Researcher: The surface this minibinder covers is an exposed strand and the neighbouring helices of a putative transcriptional regulator from Halolamina.

The target sequence is: MDRDRLEENLLDTLGDGRARQILAEIVRRPASVSELTERLNLSRATIYRRVEKLHKHGLVEERTLVADGGNHYSEYRSDFGGTIVSLEDDGYEVRVVQDSDVLEQR

The starting binder is: SRRLYVIFAGTPEFKERLKKLPPGIYIGPEIYDPNDKEIMRIVERLDKAVAKVVKAIKEGKSLDEIIKLAKEAAKISDELERVIERKRREAQ

Predicted complex (target, then binder):
Amino acid sequence: MDRDRLEENLLDTLGDGRARQILAEIVRRPASVSELTERLNLSRATIYRRVEKLHKHGLVEERTLVADGGNHYSEYRSDFGGTIVSLEDDGYEVRVVQDSDVLEQR
Amino acid sequence: SRRLYVIFAGTPEFKERLKKLPPGIYIGPEIYDPNDKEIMRIVERLDKAVAKVVKAIKEGKSLDEIIKLAKEAAKISDELERVIERKRREAQ
């Protein structure tokens, strides 16, 4: 059940077009929330909620940086390659693959 | 028992690597100019189509139904990639 719930939450995130858009931009270039709002023309609240979900699922990594003036902010980066949803008659499996991974068939 | 793969790729390079694997339905990548109205109209269509695929998977619909929906989403994804590529060439 816990594994099934995790796969369902990840699949919901992948079905969210805004989350996919944000993930793709982070993969292309590391970014803060402020940079994402400018680049994607989306509200700060929209981006923050999706980045939180992406981070919770391990799809992006966070590091703390220091801006001019000493303030701290978060920058996100990702080596996300893709997600494989394997379908069979009686279920599905979700696998996240990093860009550098070697893909295996089963 | 047969397996089918529905794949959400994060980069064009990763998608090309996946095309060398077993038959599957490939969606993405989604890197585009959010201020381009032509692109955004296609993105809205893609978002809706992908949501249908995810819902069908979660609801345990038949493989035939999921395949049909995934192929529809993949067609829109391919259309989006072509438009993005055309606009990149025109900007250079």

Modeller: The binder's first strand pairs with the target backbone from Gly81 to Leu87, while its second helix lies against target Leu11, Gly15 and Arg20. Every structure and outcome here is computed, not measured in an assay.

Researcher: The first candidate changes binder Ile7, a strand residue resting on target Ile84, to Gln. How would you characterise the outcome?

Modeller: Predicted binding is impaired. Gln7 finds no stable partner, which suggests that a polar amide cannot replace the hydrophobic contact.

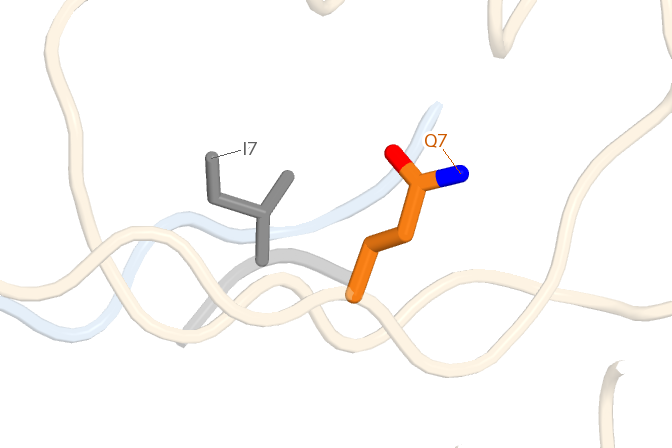
Ile7 to Gln, with the old binder overlaid on the new pose: old side chain gray, new orange, and target residues, blue in other close-ups, too distant to draw. Here and below, any dashes link polar atoms that lie close in one sampled model; the description keeps to bonds found in a majority of the models.

Researcher: Is the binder improved by Ile66 to Leu, where its third helix meets target Leu87?

Modeller: It appears so in the prediction, making this the running best. Leu66 keeps that contact, and binder Phe8 gains one with target Leu14. The different branching may let the binder settle more snugly.

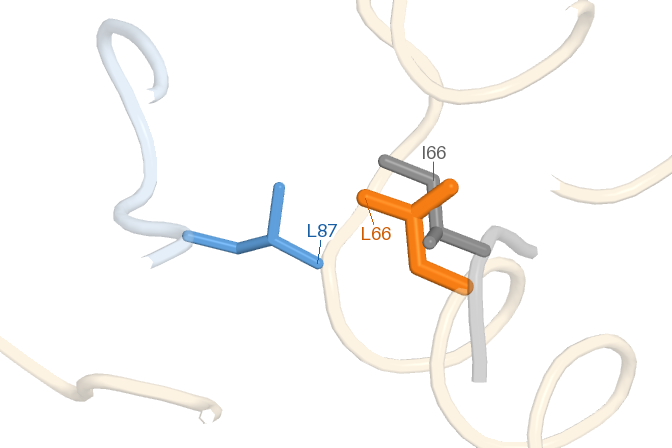
Ile66 to Leu beside target Leu87.

Researcher: Binder Val6 makes a backbone hydrogen bond with target Val85. Does Val6 to Ile sacrifice binding strength?

Modeller: No, predicted strength is preserved. Ile6 keeps the bond and reaches target Leu87, but binder Leu66 loses that same partner, perhaps an even trade. Val6 stays.

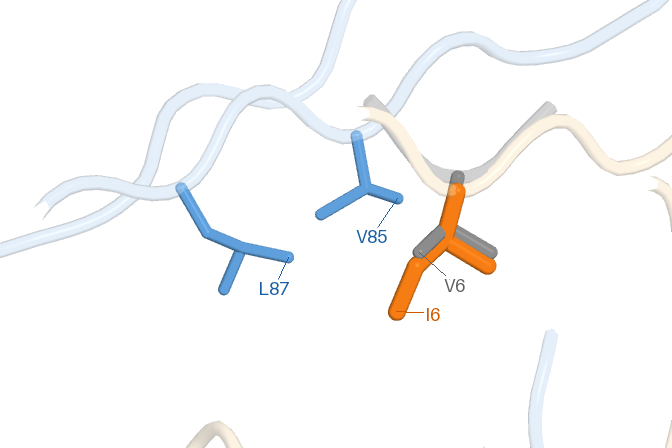
Val6 to Ile with target Val85 and Leu87.

Researcher: What comes of Val50 to Ser, where the second helix leans on target Arg20?

Modeller: Greatly impaired binding is predicted. Ser50 hydrogen-bonds to that arginine, while binder Glu30 loses its salt bridge to it. Nonpolar packing seems worth more here than the new bond.

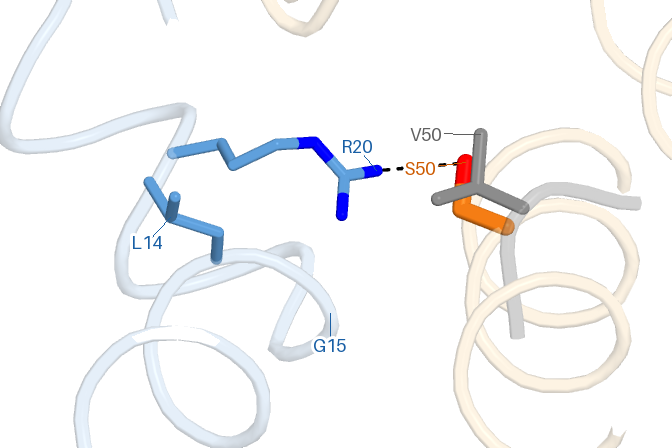
Val50 to Ser near target Leu14, Gly15 and Arg20.

Researcher: Next come Arg3 to Ser, Tyr32 to Ala, Val50 to Ala and Leu66 to Ile. On the target, the old residues respectively salt-bridge Glu88, graze Gln21, and touch Arg20 and Leu87. Is the binder improved?

Modeller: It appears not; modelled binding worsens sharply. Ser3 loses the salt bridge, Ala32 has no lasting contact, and Ala50 hardly reaches target Arg20, though Ile66 still meets target Leu87. Shorter side chains probably leave gaps, but no single mutation can be blamed.

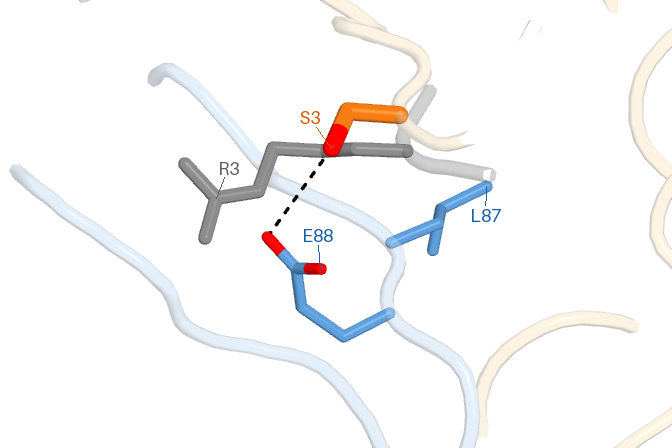
Arg3 to Ser with target Leu87 and Glu88.

Researcher: Binder Phe14, in the first helix, covers target Gly81, Gly82 and Val97. Does Phe14 to Leu sacrifice strength?

Modeller: Yes, a great deal of predicted strength. Leu14 still meets the glycines but exchanges target Val97 for Val102. Glycines leave backbone exposed, which a flat ring probably covers better.

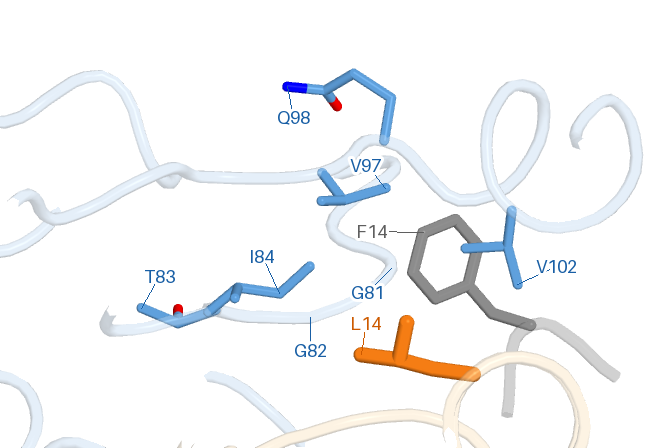
Phe14 to Leu among target Gly81, Gly82, Val97 and Val102.

Researcher: How would you characterise Val50 to Glu, again at the contact with target Arg20?

Modeller: Impaired binding is predicted, although Glu50 forms a salt bridge with the arginine. As with serine, a polar interaction apparently fails to repay the loss of valine's packing.

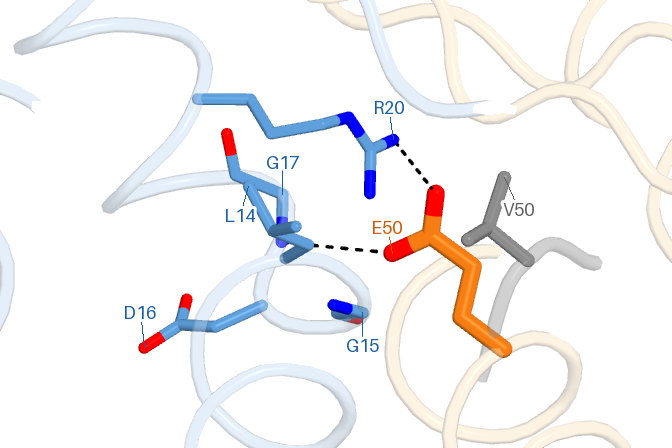
Val50 to Glu near target Leu14, Gly15 and Arg20.

Researcher: Is the binder improved by Ile7 to Glu, opposite target Ile84?

Modeller: It appears not; computed binding is far worse. Glu7 has no steady partner and the binder shifts, with its Ile25 and Ile27 now pairing with target Val85 and Thr83. A charge beside that hydrophobic target residue likely disfavours the original pairing.

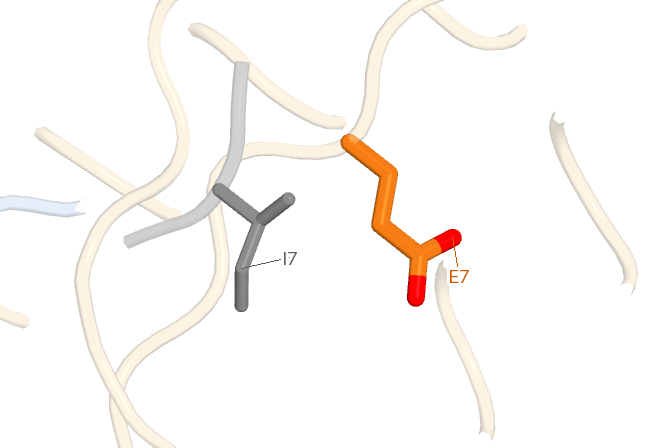
Ile7 to Glu, with the old binder overlaid on the new pose and no target residue near enough to draw.

Researcher: Consider Val6 to Leu, Ile7 to Phe, Phe8 to Met and Leu63 to Ile. The strand residues meet target Thr83 through Val85 and Leu14, while binder Leu63 touches target Leu87 and Glu88. Is strength sacrificed?

Modeller: Yes, predicted strength falls. The strand slips along its partner, so Leu6 bonds to target Thr83. Phe7 meets target Leu14, Arg20 and Phe80, Met8 lies on target Gly82, and Ile63 only brushes target Leu87. The changed register may explain the loss, though its cause is not isolated.

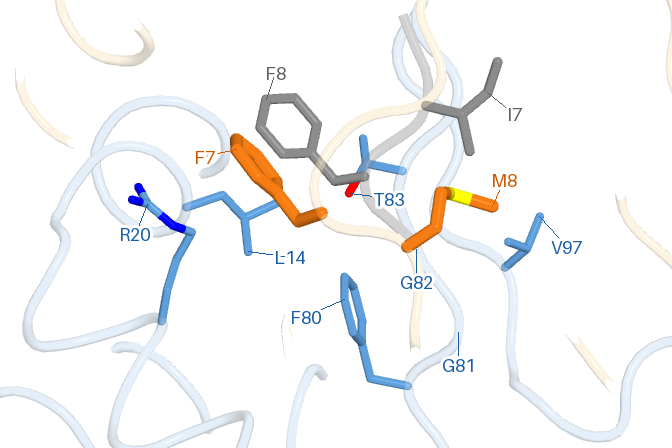
Phe8 to Met and Ile7 to Phe with target Leu14, Arg20, Phe80 and Gly82.

Researcher: What is the outcome of Leu4 to Ser, Glu30 to Met, Leu46 to Asn and Asp47 to Met? Leu4 lies against target Leu87; both acids salt-bridge target Arg20, which Leu46 grazes.

Modeller: Severely impaired binding, by prediction. Ser4 keeps only its backbone bond, and Asn46 remains marginal. Met30 spreads over target Arg20, Leu23, Ala24 and Phe80, and Met47 touches target Gly17. Removing the arginine's charge partners plausibly contributes.

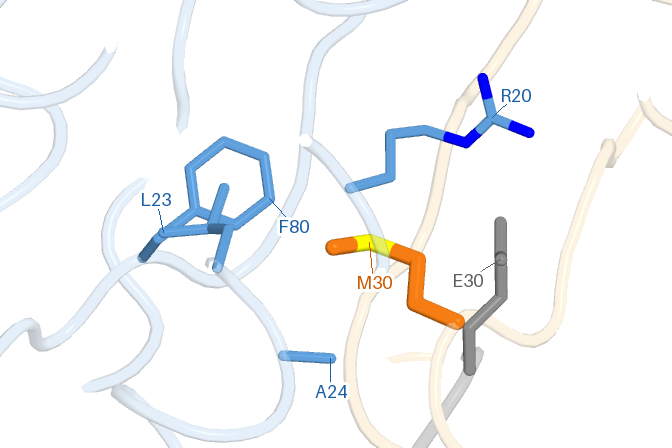
Glu30 to Met with target Arg20, Leu23, Ala24 and Phe80.

Researcher: Is the binder improved by Arg3 to Gln, Phe8 to Tyr, Arg17 to Phe and Val50 to Leu? The arginines pair with target Glu88 and Asp99, Phe8 sits against target Leu14 and Val85, and Val50 against target Arg20.

Modeller: It appears not; predicted binding drops steeply. Those salt bridges disappear, along with backbone bonds between the strands. Gln3 and Leu50 scarcely make contact, Tyr8 meets target Leu14 and Arg20, and Phe17 meets target Val97, Val102 and Gln105. The added bulk may collectively disturb strand pairing.

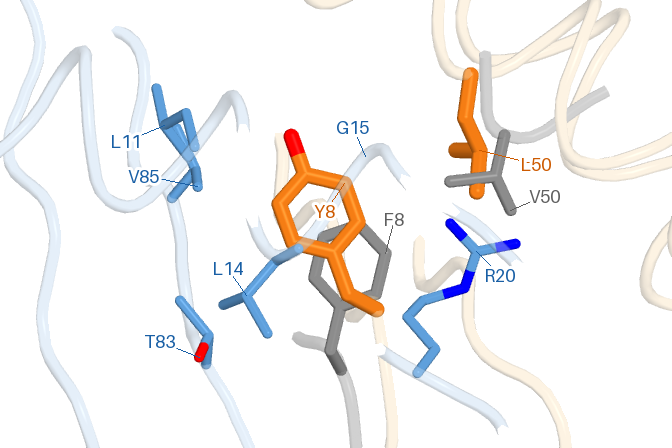
Phe8 to Tyr and Val50 to Leu near target Leu14, Arg20 and Val85.

Researcher: Do Val6 to Ile, Pro22 to Tyr, Ile31 to Ala and Glu44 to Lys sacrifice strength? Val6 bonds to target Val85, Ile31 touches target Arg28, and the others have no regular partner.

Modeller: No, predicted strength improves, and all four join the running best. Ile6 adds target Leu87. In the loops, Tyr22 rests on target Ile84 and hydrogen-bonds to target Arg95, while Ala31 fits against target Ala24 and Arg28. Lys44 makes no steady contact. Since Ile6 alone changes little, tyrosine's new reach is a plausible but unproven explanation.

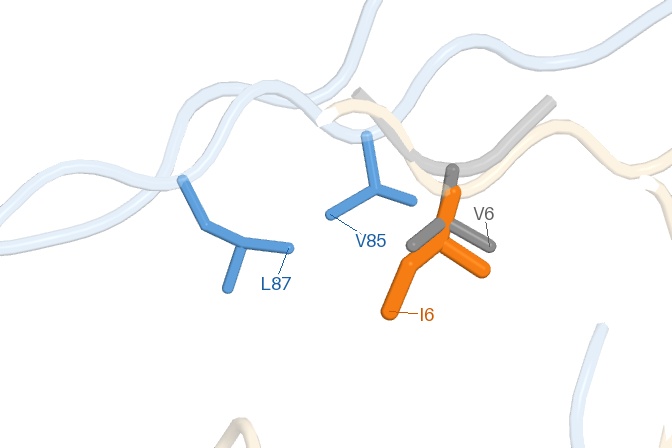
Val6 to Ile beside target Val85 and Leu87.

Researcher: Binder Tyr5 lies across target Ile84 and Ser86. How does Tyr5 to Asn fare?

Modeller: Predicted binding is essentially unchanged. Asn5 still touches the isoleucine and hydrogen-bonds to the serine, so the ring seems dispensable. The running best keeps Tyr5.

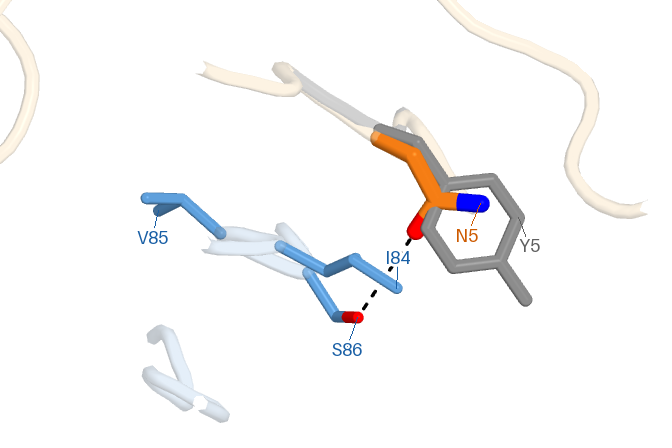
Tyr5 to Asn with target Ile84, Val85 and Ser86.

Researcher: Is the binder improved by Ile7 to Thr, at its contact with target Ile84?

Modeller: It appears not; modelled binding worsens. Thr7 only skims target Thr83 and Ile84. It branches like isoleucine, so the results with Gln, Glu and Thr together point to a need for hydrophobic bulk.

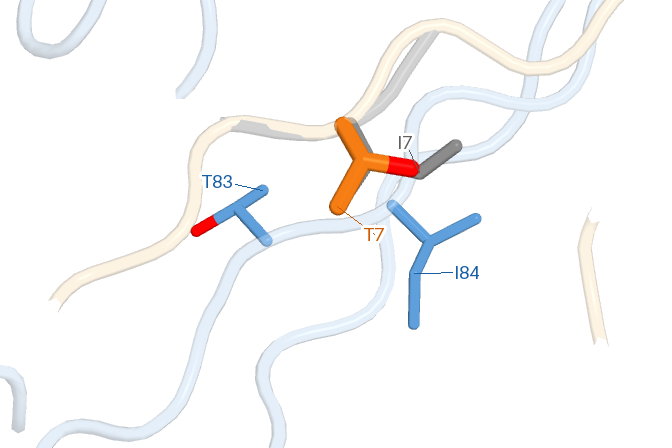
Ile7 to Thr beside target Thr83 and Ile84.

Researcher: Binder Glu16, in the first helix, has no consistent target contact. Does Glu16 to Lys sacrifice strength?

Modeller: No, expected strength is preserved. Lys16 also lacks a partner, probably why reversing the charge matters little. It is not carried forward.

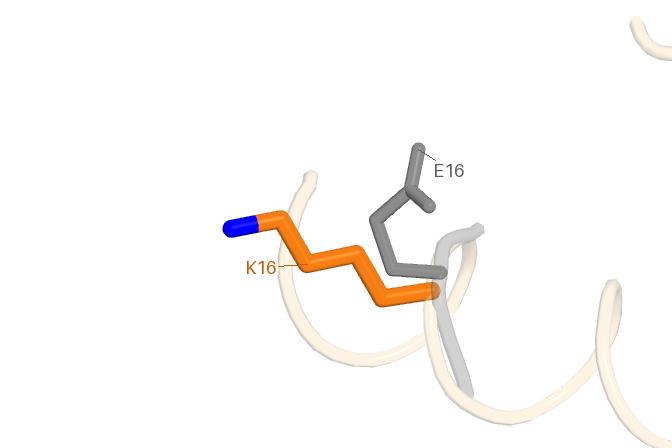
Glu16 to Lys, with no target residue close enough to draw.

Researcher: What follows from Ile57 to Phe, where the second helix meets target Leu11, Leu87 and Tyr92?

Modeller: Impaired binding is predicted. Phe57 keeps those neighbours and adds target Val85, so the contacts alone do not explain it. The ring may crowd the pocket.

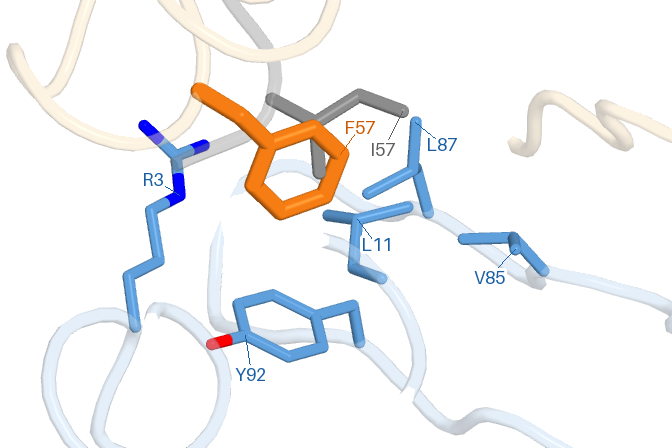
Ile57 to Phe among target Leu11, Val85, Leu87 and Tyr92.

Researcher: Binder Val54 sits against target Leu11 and Gly15. Is Val54 to Ile an improvement?

Modeller: It appears not; predicted binding hardly changes, and Val54 stays. Ile54 adds target Leu14, while binder Lys58 loses its packing against target Asp12, possibly cancelling the gain.

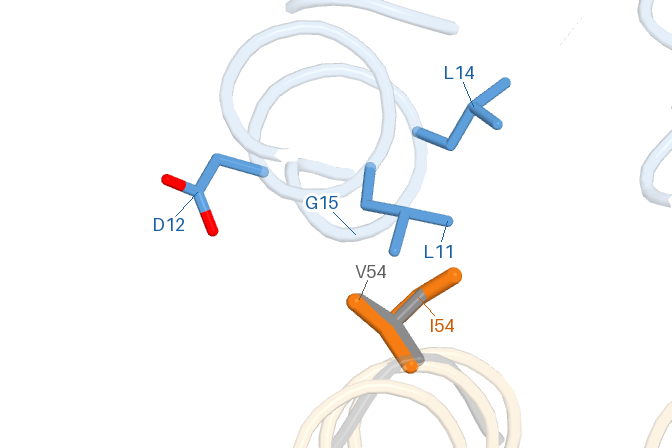
Val54 to Ile with target Leu11, Asp12, Leu14 and Gly15.

Researcher: Which design is best overall?

Modeller: The one carrying Ile66 to Leu, Val6 to Ile, Pro22 to Tyr, Ile31 to Ala and Glu44 to Lys. It is predicted to bind far better than the start, with a confidently modelled interface.

Its sequence is: SRRLYIIFAGTPEFKERLKKLYPGIYIGPEAYDPNDKEIMRIVKRLDKAVAKVVKAIKEGKSLDELIKLAKEAAKISDELERVIERKRREAQ

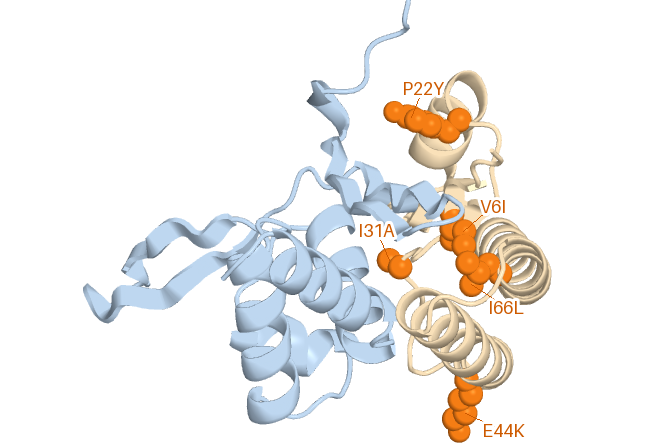
The final complex, with the target pale blue, the binder pale orange and side chains that differ from the start as orange spheres.

Researcher: What does this target want from a binder?

Modeller: The predictions favour a strand paired in register with target Gly81 to Leu87, with hydrophobic Ile7 against target Ile84 and aromatic Phe14 over the target's glycines. They favour compact, nonpolar Val50 beside target Arg20, probably helped by nearby acids such as binder Asp47. Around target Leu87 they prefer aliphatic Ile57 and Leu66, and binder Tyr22 may usefully extend the interface.

Binder positions 5, 6, 16 and 54 tolerate the single mutations tried. The changes to avoid are polar residues at 7 or 50, loss of the ring at 14 and a bulky ring at 57, even where the replacement adds a contact.